Q: How can an antibody grip a surface where greasy strand side chains lie among exposed backbone groups and charged loops? That is the problem posed by this site on a bacterial DUF3224 domain-containing protein.

The target is: MLHARGEFDVQVTPKELDGPAEDPDLGRLAIVKQLRGDLVGTGHGQMLAAGGPDKGAGGYVAIERITGTLNGKEGSFVLQHRGTMDASGYDMLVTVVPGSGTGDLGGIRGTLEILIEDGKHRYDFEYQLP

The starting antibody Fv is: VH: EVQLVESGGGLVQPGGSLRLSCAASGFSLVIYYIHWVRQAPGKGLEWVGWILPMLGATDYADSVKGRFTISADTSKNTAYLQMNSLRAEDTAVYYCARDIGQGGYWGQGTLVTVSS VL: DIQMTQSPSSLSASVGDRVTITCRASQDIDDYLAWYQQKPGKAPKLLIYSADSLQSGVPSRFSGSGSGTDFTLTISSLQPEDFATYYCQQYDSSRQTFGQGTKVEIK

This is the structural model for those sequences.
Amino acid sequence: MLHARGEFDVQVTPKELDGPAEDPDLGRLAIVKQLRGDLVGTGHGQMLAAGGPDKGAGGYVAIERITGTLNGKEGSFVLQHRGTMDASGYDMLVTVVPGSGTGDLGGIRGTLEILIEDGKHRYDFEYQLP
Amino acid sequence: EVQLVESGGGLVQPGGSLRLSCAASGFSLVIYYIHWVRQAPGKGLEWVGWILPMLGATDYADSVKGRFTISADTSKNTAYLQMNSLRAEDTAVYYCARDIGQGGYWGQGTLVTVSS
Amino acid sequence: DIQMTQSPSSLSASVGDRVTITCRASQDIDDYLAWYQQKPGKAPKLLIYSADSLQSGVPSRFSGSGSGTDFTLTISSLQPEDFATYYCQQYDSSRQTFGQGTKVEIK
Repeated sequence: MLHARGEFDVQVTPKELDGPAEDPDLGRLAIVKQLRGDLVGTGHGQMLAAGGPDKGAGGYVAIERITGTLNGKEGSFVLQHRGTMDASGYDMLVTVVPGSGTGDLGGIRGTLEILIEDGKHRYDFEYQLP
Repeated sequence: EVQLVESGGGLVQPGGSLRLSCAASGFSLVIYYIHWVRQAPGKGLEWVGWILPMLGATDYADSVKGRFTISADTSKNTAYLQMNSLRAEDTAVYYCARDIGQGGYWGQGTLVTVSS
Repeated sequence: DIQMTQSPSSLSASVGDRVTITCRASQDIDDYLAWYQQKPGKAPKLLIYSADSLQSGVPSRFSGSGSGTDFTLTISSLQPEDFATYYCQQYDSSRQTFGQGTKVEIK
């Protein structure tokens, strides 16, 4: 298992709203990331999110393509997310979509951890190549 | 019903600090952008910044970056605007709003006056 | 940041008039544009989103049009409650910006 570590900035934008906003606890967002460190590049994706009546609780799913250089290898791959948040913090599962790797990243598999500390986003990407 | 209520405005001297609150009800603020927007007397609307608690993300207008901090206490369904090093040009009515380009839910505003 | 320029800064009109307000973005913002109405002492109220989509509960005399850089808000028959200040706002960028406002006054 190989590792890549670094930080990212994230912008999220409500780019589209289909129909009336009848459920105030559901949302759609576009995601743009700028990644630095062992993985240098950009991410582009979509997020669907839900909150609930319980304060401080919610969940999301997302899918995003990461394009750039991973420990000196160029290409792209797709990450899929499912995440939850409650009073105890964030619980996220972020994995590589099988078969999504391109270029020097063909056949990539792995799991990415997101750590949020003092408003900063860090990642620890544990991966393997064929 | 979706509702946002600001509080904490008042009179403060230049160089001082003030914390505004934005209490949300009728929805979970965790999954929404919560924006702060201000309006100086007789002037237009100026975006101050936003928080998206689900992603732990914030952004700020250049005019306030480094002086203002947006945070959230998701257990209280409340966002905060911490304002430090206040200047006369920060005098305004401060609104919090959910998804200001869509949905269009705004609080009533709270007045901050920065004056000697 | 994306600059939003409204025209005119103010106008005078009578009840029943057709009123047109324009907004220009400094770059292409597709249709990510909203229009707001604001009365003195009140928060802004969303009228139009996505350039031409009417917010729920807003009277049908309000309409929006445009895409790219040029946008228009039209009030087809001005009513007494429509005397207010109107703002456009782009949300194509996460760094939001508003037009300077257009005050609609009674003639």

A: It has to cover the nonpolar patches while giving buried polar groups new partners. All structures and outcomes here are computed, with no experimental measurement behind them. HC and LC mark the binder's heavy and light chains, numbered sequentially; residues without a chain label are the target's.

Q: HC F27 grazes target D25, HC Y32 hydrogen-bonds to the P24 and D25 backbone, and HC L55 lies against V12 and M47, its backbone bonded to H121. How do HC F27Y, HC Y32M and HC L55W affect the thermodynamic favourability of binding?

A: It is predicted to go down, so the start remains the working design. No reliable pose emerges, leaving no contacts to explain why.

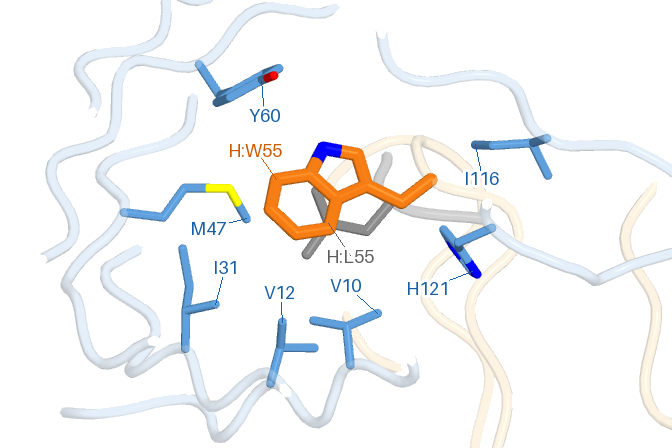
HC L55W near target V12, M47 and H121, with the old side chain gray, the new one orange and target residues blue. The close-ups each come from a single predicted structure, whose polar contacts are dashed; the text follows the consensus of the predictions, so the two can differ.

Q: If the binder instead carried HC F27I and HC Y32K, beside that same P24–D25 loop, would binding get stronger?

A: No, predicted binding stays about the same, and neither is kept. HC I27 brushes K55, and HC K32 hydrogen-bonds to the L26 backbone, perhaps compensating for the tyrosine's lost bonds.

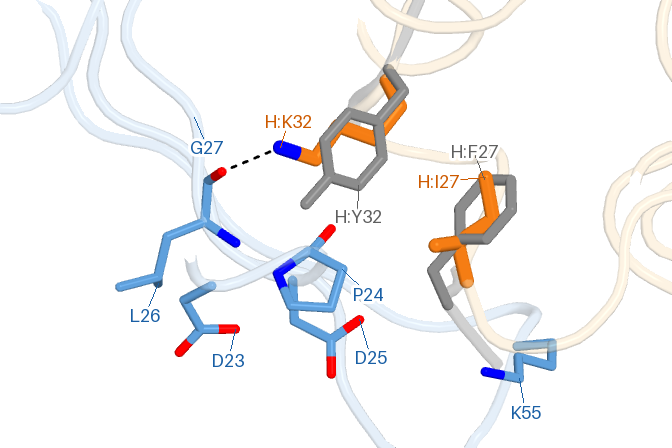
HC Y32K and HC F27I with target P24, D25, L26 and K55.

Q: HC Y33 bonds to the V12 and T13 backbone and touches P14 and L29, while HC Q102 skims P14 through L17. Do HC Y33L and HC Q102Y bring stronger binding than the working design's?

A: Yes, much stronger binding is predicted, and this mutant becomes the working design. HC L33 rests on V12 and P14; HC Y102 lightly meets K15, L17, L26 and G27. HC M54 gains a backbone bond to Y90, while HC Y32 loses its bond to D25. Leucine's shape may suit the nonpolar patch, but either mutation could be responsible.

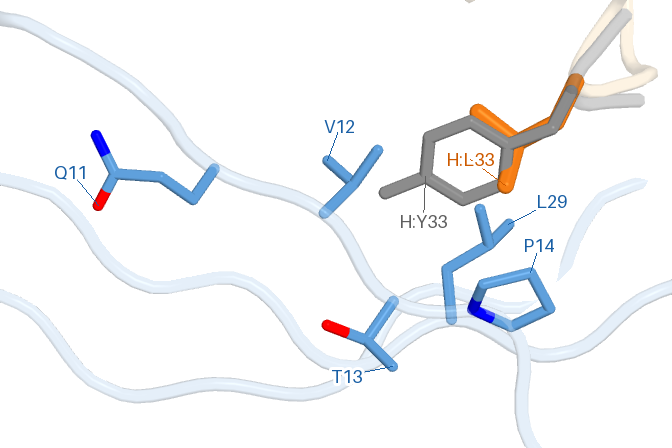
HC Y33L with target V12, T13, P14 and L29.

Q: Neither HC T58 nor LC S93 steadily contacts the target. What do HC T58I and LC S93N do to the favourability of binding?

A: It goes up in the prediction, and both are carried forward. LC N93 grazes Q11 and T13, HC I58 finds no lasting partner, and HC M54 loses its Y90 bond. These contacts do not explain the gain.

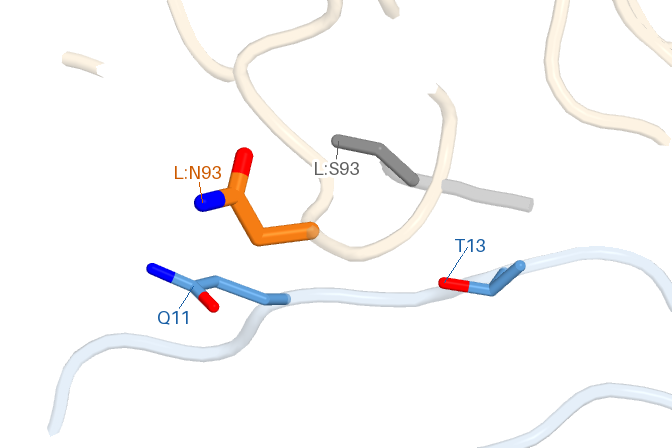
LC S93N with target Q11 and T13.

Q: HC M54 nestles among M47, G58, G59, Y60 and M85, and HC L55 sits against M47 and Y60. With HC M54Y and HC L55Y, would binding get stronger?

A: No, it is expected to weaken greatly, and both are dropped. The pose shifts: HC Y54 retains only Y60, while HC Y55 meets V10 and hydrogen-bonds to K33. Two rigid rings probably fit this surface less well than methionine and leucine.

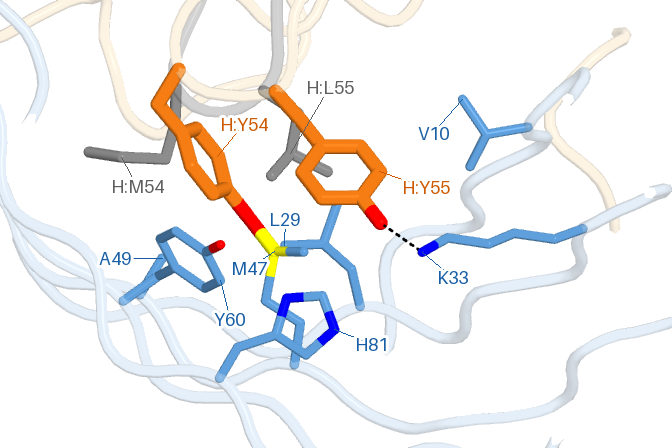
HC M54Y and HC L55Y with target V10, K33, M47 and Y60.

Q: HC Y32 bonds to the P24 backbone, and HC L33 covers V12 and P14. Do HC Y32F and HC L33Y bring about stronger binding?

A: No, modelled binding weakens sharply, so the working design stands. HC F32, lacking the hydroxyl, only brushes P24 and L26. HC Y33 still covers V12 and P14 and bonds to the V12 backbone. The lost P24 bond, the restored ring or both may be costly.

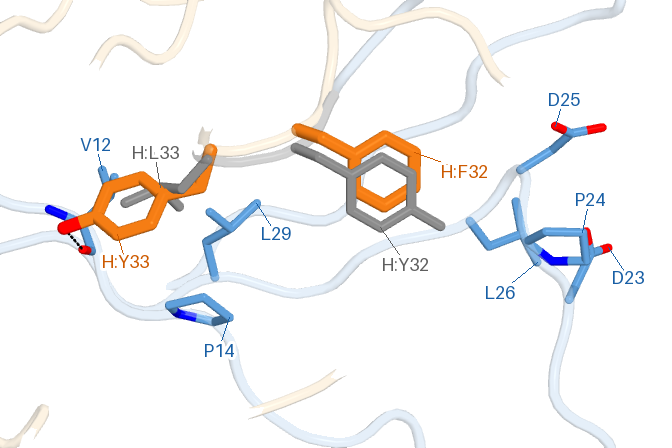
HC L33Y and HC Y32F with target V12, P14, P24 and L26.

Q: HC I31 fits against D25, L26, A49 and A50, and HC Y102 now lies along K15 and E16. How is favourability affected by HC I31E and HC Y102W?

A: It is computed to fall steeply, and neither is kept. The pose is too uncertain to assign contacts. A carboxylate on a largely nonpolar patch beside D25 is plausibly unfavourable, though the tryptophan may contribute.

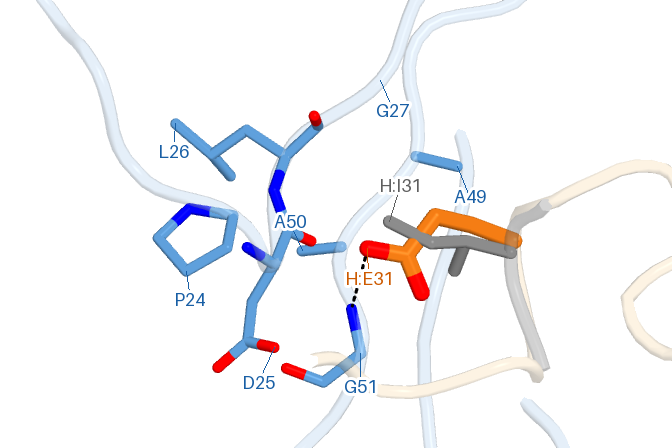
HC I31E with target D25, L26, A49 and A50.

Q: HC D99 rests on P14. If the binder carried HC D99G, plus HC I31L on that D25 and L26 patch, would it bind more strongly?

A: No, predicted binding is far weaker, and the mutant is set aside. HC L31 keeps A49 and A50 but trades D25 and L26 for G51 and G58. HC G99 loses P14, and HC Y102 loses E16. Glycine may loosen its loop, and leucine's different branching may fit poorly.

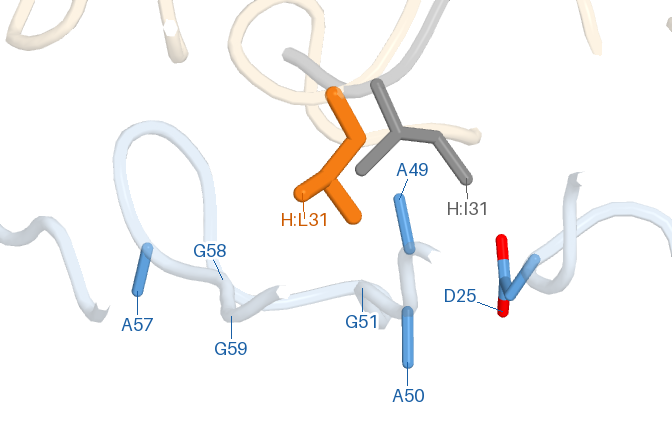
HC I31L with target A49, A50, G51 and G58.

Q: HC L33 touches V12 and P14, and HC L55 touches M47 and Y60. Do HC L33I and HC L55Q give stronger binding?

A: No, computed binding weakens greatly, so both leucines stay. The contacts persist, and HC I33 even adds L29, so they offer little explanation. Burying a polar amide, or changing the branching beside V12, might carry a penalty.

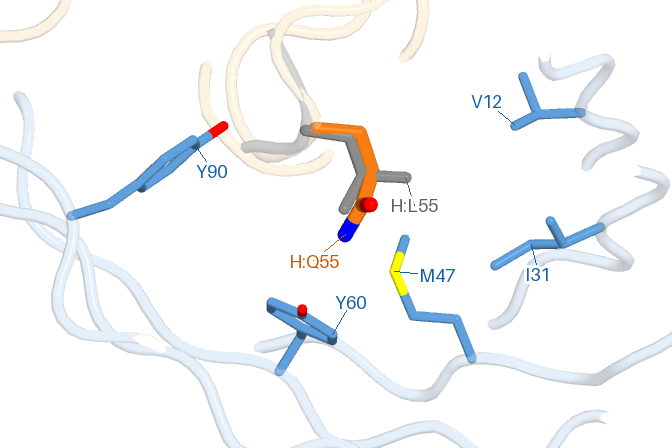
HC L55Q with target V12, M47 and Y60.

Q: The HC G56 backbone bonds to Y90 and H121, and LC Y91 grazes T13. How does favourability respond to HC G56E and LC Y91T?

A: It is essentially unaffected in the prediction, and neither is adopted. HC E56 bonds to Y90 and leans on I116, without the H121 bond; LC T91 still grazes T13. HC S28 gains contact with G51 as LC Y32 loses its packing against K15, so gains and losses may cancel.

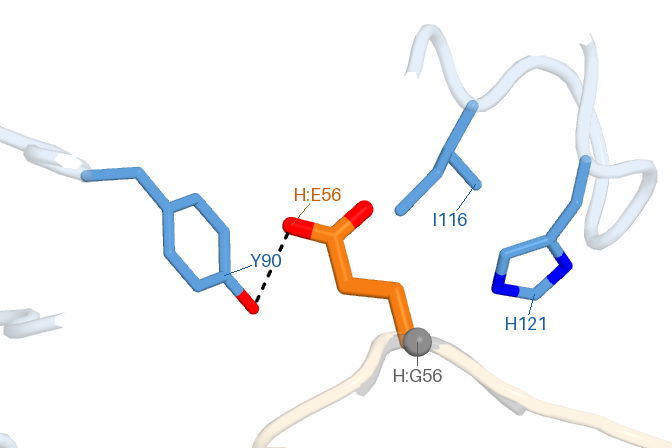
HC G56E with target Y90, I116 and H121.

Q: HC I31 spans D25, L26, A49 and A50, while LC S94 skims Q11 and V12. Would HC I31L with LC S94T strengthen binding?

A: No, it is predicted to weaken markedly, leaving the working design unchanged. LC T94 settles on V12, but HC L31 again loses D25 and L26, and HC M54 loses M47. Two poor mutants sharing HC I31L suggest that isoleucine's shape matters, although neither isolates it.

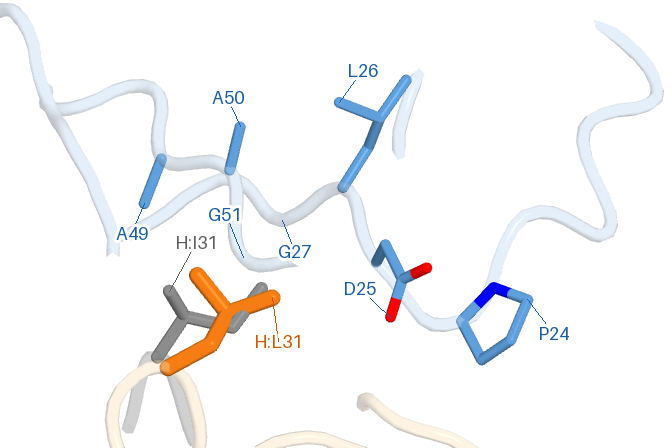
HC I31L with target D25, L26, A49 and A50.

Q: The HC P53 backbone bonds to Y90, LC Y32 lies against and bonds to K15, and LC S53 has no steady partner. Do HC P53T, LC Y32D and LC S53K bring about stronger binding?

A: Yes, stronger binding is predicted, and all three join the working design. HC T53 keeps the Y90 bond, while LC D32 forms a salt bridge with K15, and LC K53 another with E16. Matching these adjacent opposite charges is a likely reason, though the threonine's share is unknown.

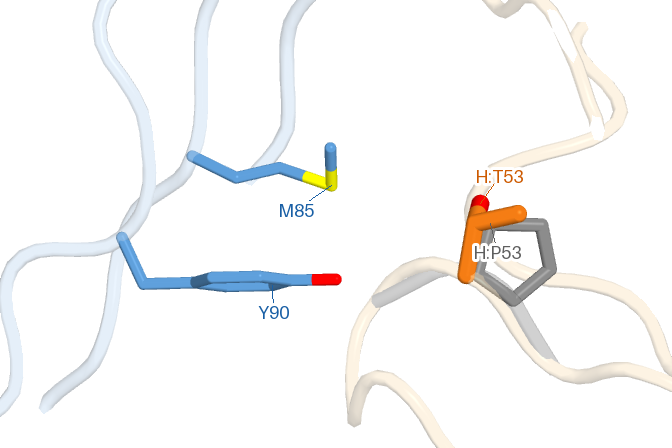
HC P53T with target M85 and Y90.

Q: HC A57 lightly touches V10 and H121, as LC D92 does T13 and LC N93 does Q11. How do HC A57L, LC D92Y and LC N93S affect favourability?

A: It is computed to go down, and none is kept. HC L57 presses on V10 and H121, the LC Y92 backbone bonds to T13, and LC S93 bonds to Q11. However, HC L52 loses V12 and HC L55 loses its H121 bond, so the new contacts may displace more useful ones.

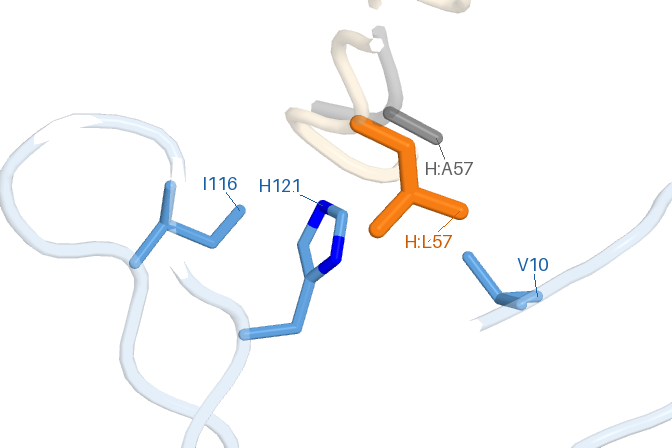
HC A57L with target V10, I116 and H121.

Q: HC G56 bonds to Y90, HC D99 meets P14, and LC N93 brushes Q11. With HC G56D, HC D99G and LC N93S, would binding get stronger?

A: No, it is expected to weaken greatly, and all are dropped. HC D56 touches I116 and bonds through its backbone to H121 instead; LC S93 still brushes Q11. HC G99 loses P14, and both HC Y102 and LC K53 lose E16. This echoes the earlier HC D99G mutant, hinting that glycine unsettles the loop.

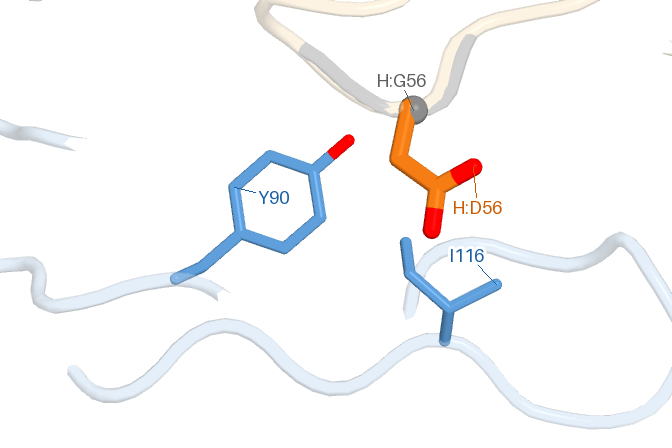
HC G56D with target Y90 and I116.

Q: Which design is best overall?

A: The one carrying HC Y33L, HC P53T, HC T58I, HC Q102Y, LC Y32D, LC S53K and LC S93N. Its predicted binding is far stronger than the start's, and its interface is confidently modelled.

Its sequence is: VH: EVQLVESGGGLVQPGGSLRLSCAASGFSLVIYLIHWVRQAPGKGLEWVGWILTMLGAIDYADSVKGRFTISADTSKNTAYLQMNSLRAEDTAVYYCARDIGYGGYWGQGTLVTVSS VL: DIQMTQSPSSLSASVGDRVTITCRASQDIDDDLAWYQQKPGKAPKLLIYSADKLQSGVPSRFSGSGSGTDFTLTISSLQPEDFATYYCQQYDNSRQTFGQGTKVEIK

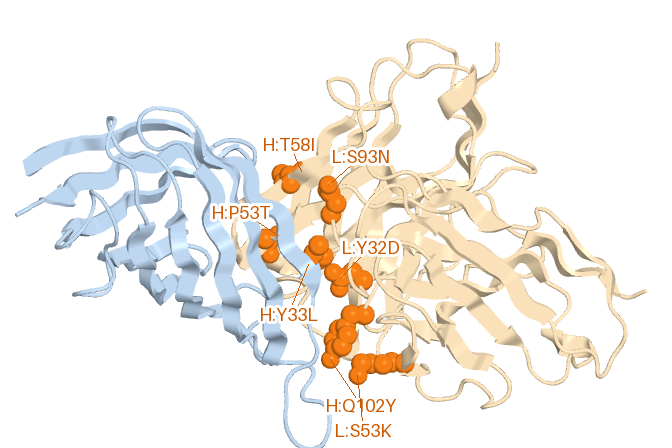
The whole final complex, with the target pale blue, the binder pale orange and side chains that differ from the start as orange spheres.

Q: What does this target want from a binder?

A: The predictions favour closely fitted, nonaromatic hydrophobic side chains: HC I31 against L26, A49 and A50, HC L33 on V12, and HC M54 and HC L55 over M47 and Y60. Around them, they favour a hydrogen-bond donor at HC position 32, backbone bonds to Y90 and H121, HC D99 and HC Y102 along P14 to E16, and complementary charges at LC D32 and LC K53.

Because the mutations come in groups, individual roles remain inferences. Still, the predictions argue against rings at HC positions 54 and 55, polar or differently branched replacements in the hydrophobic contacts, and glycine at HC position 99.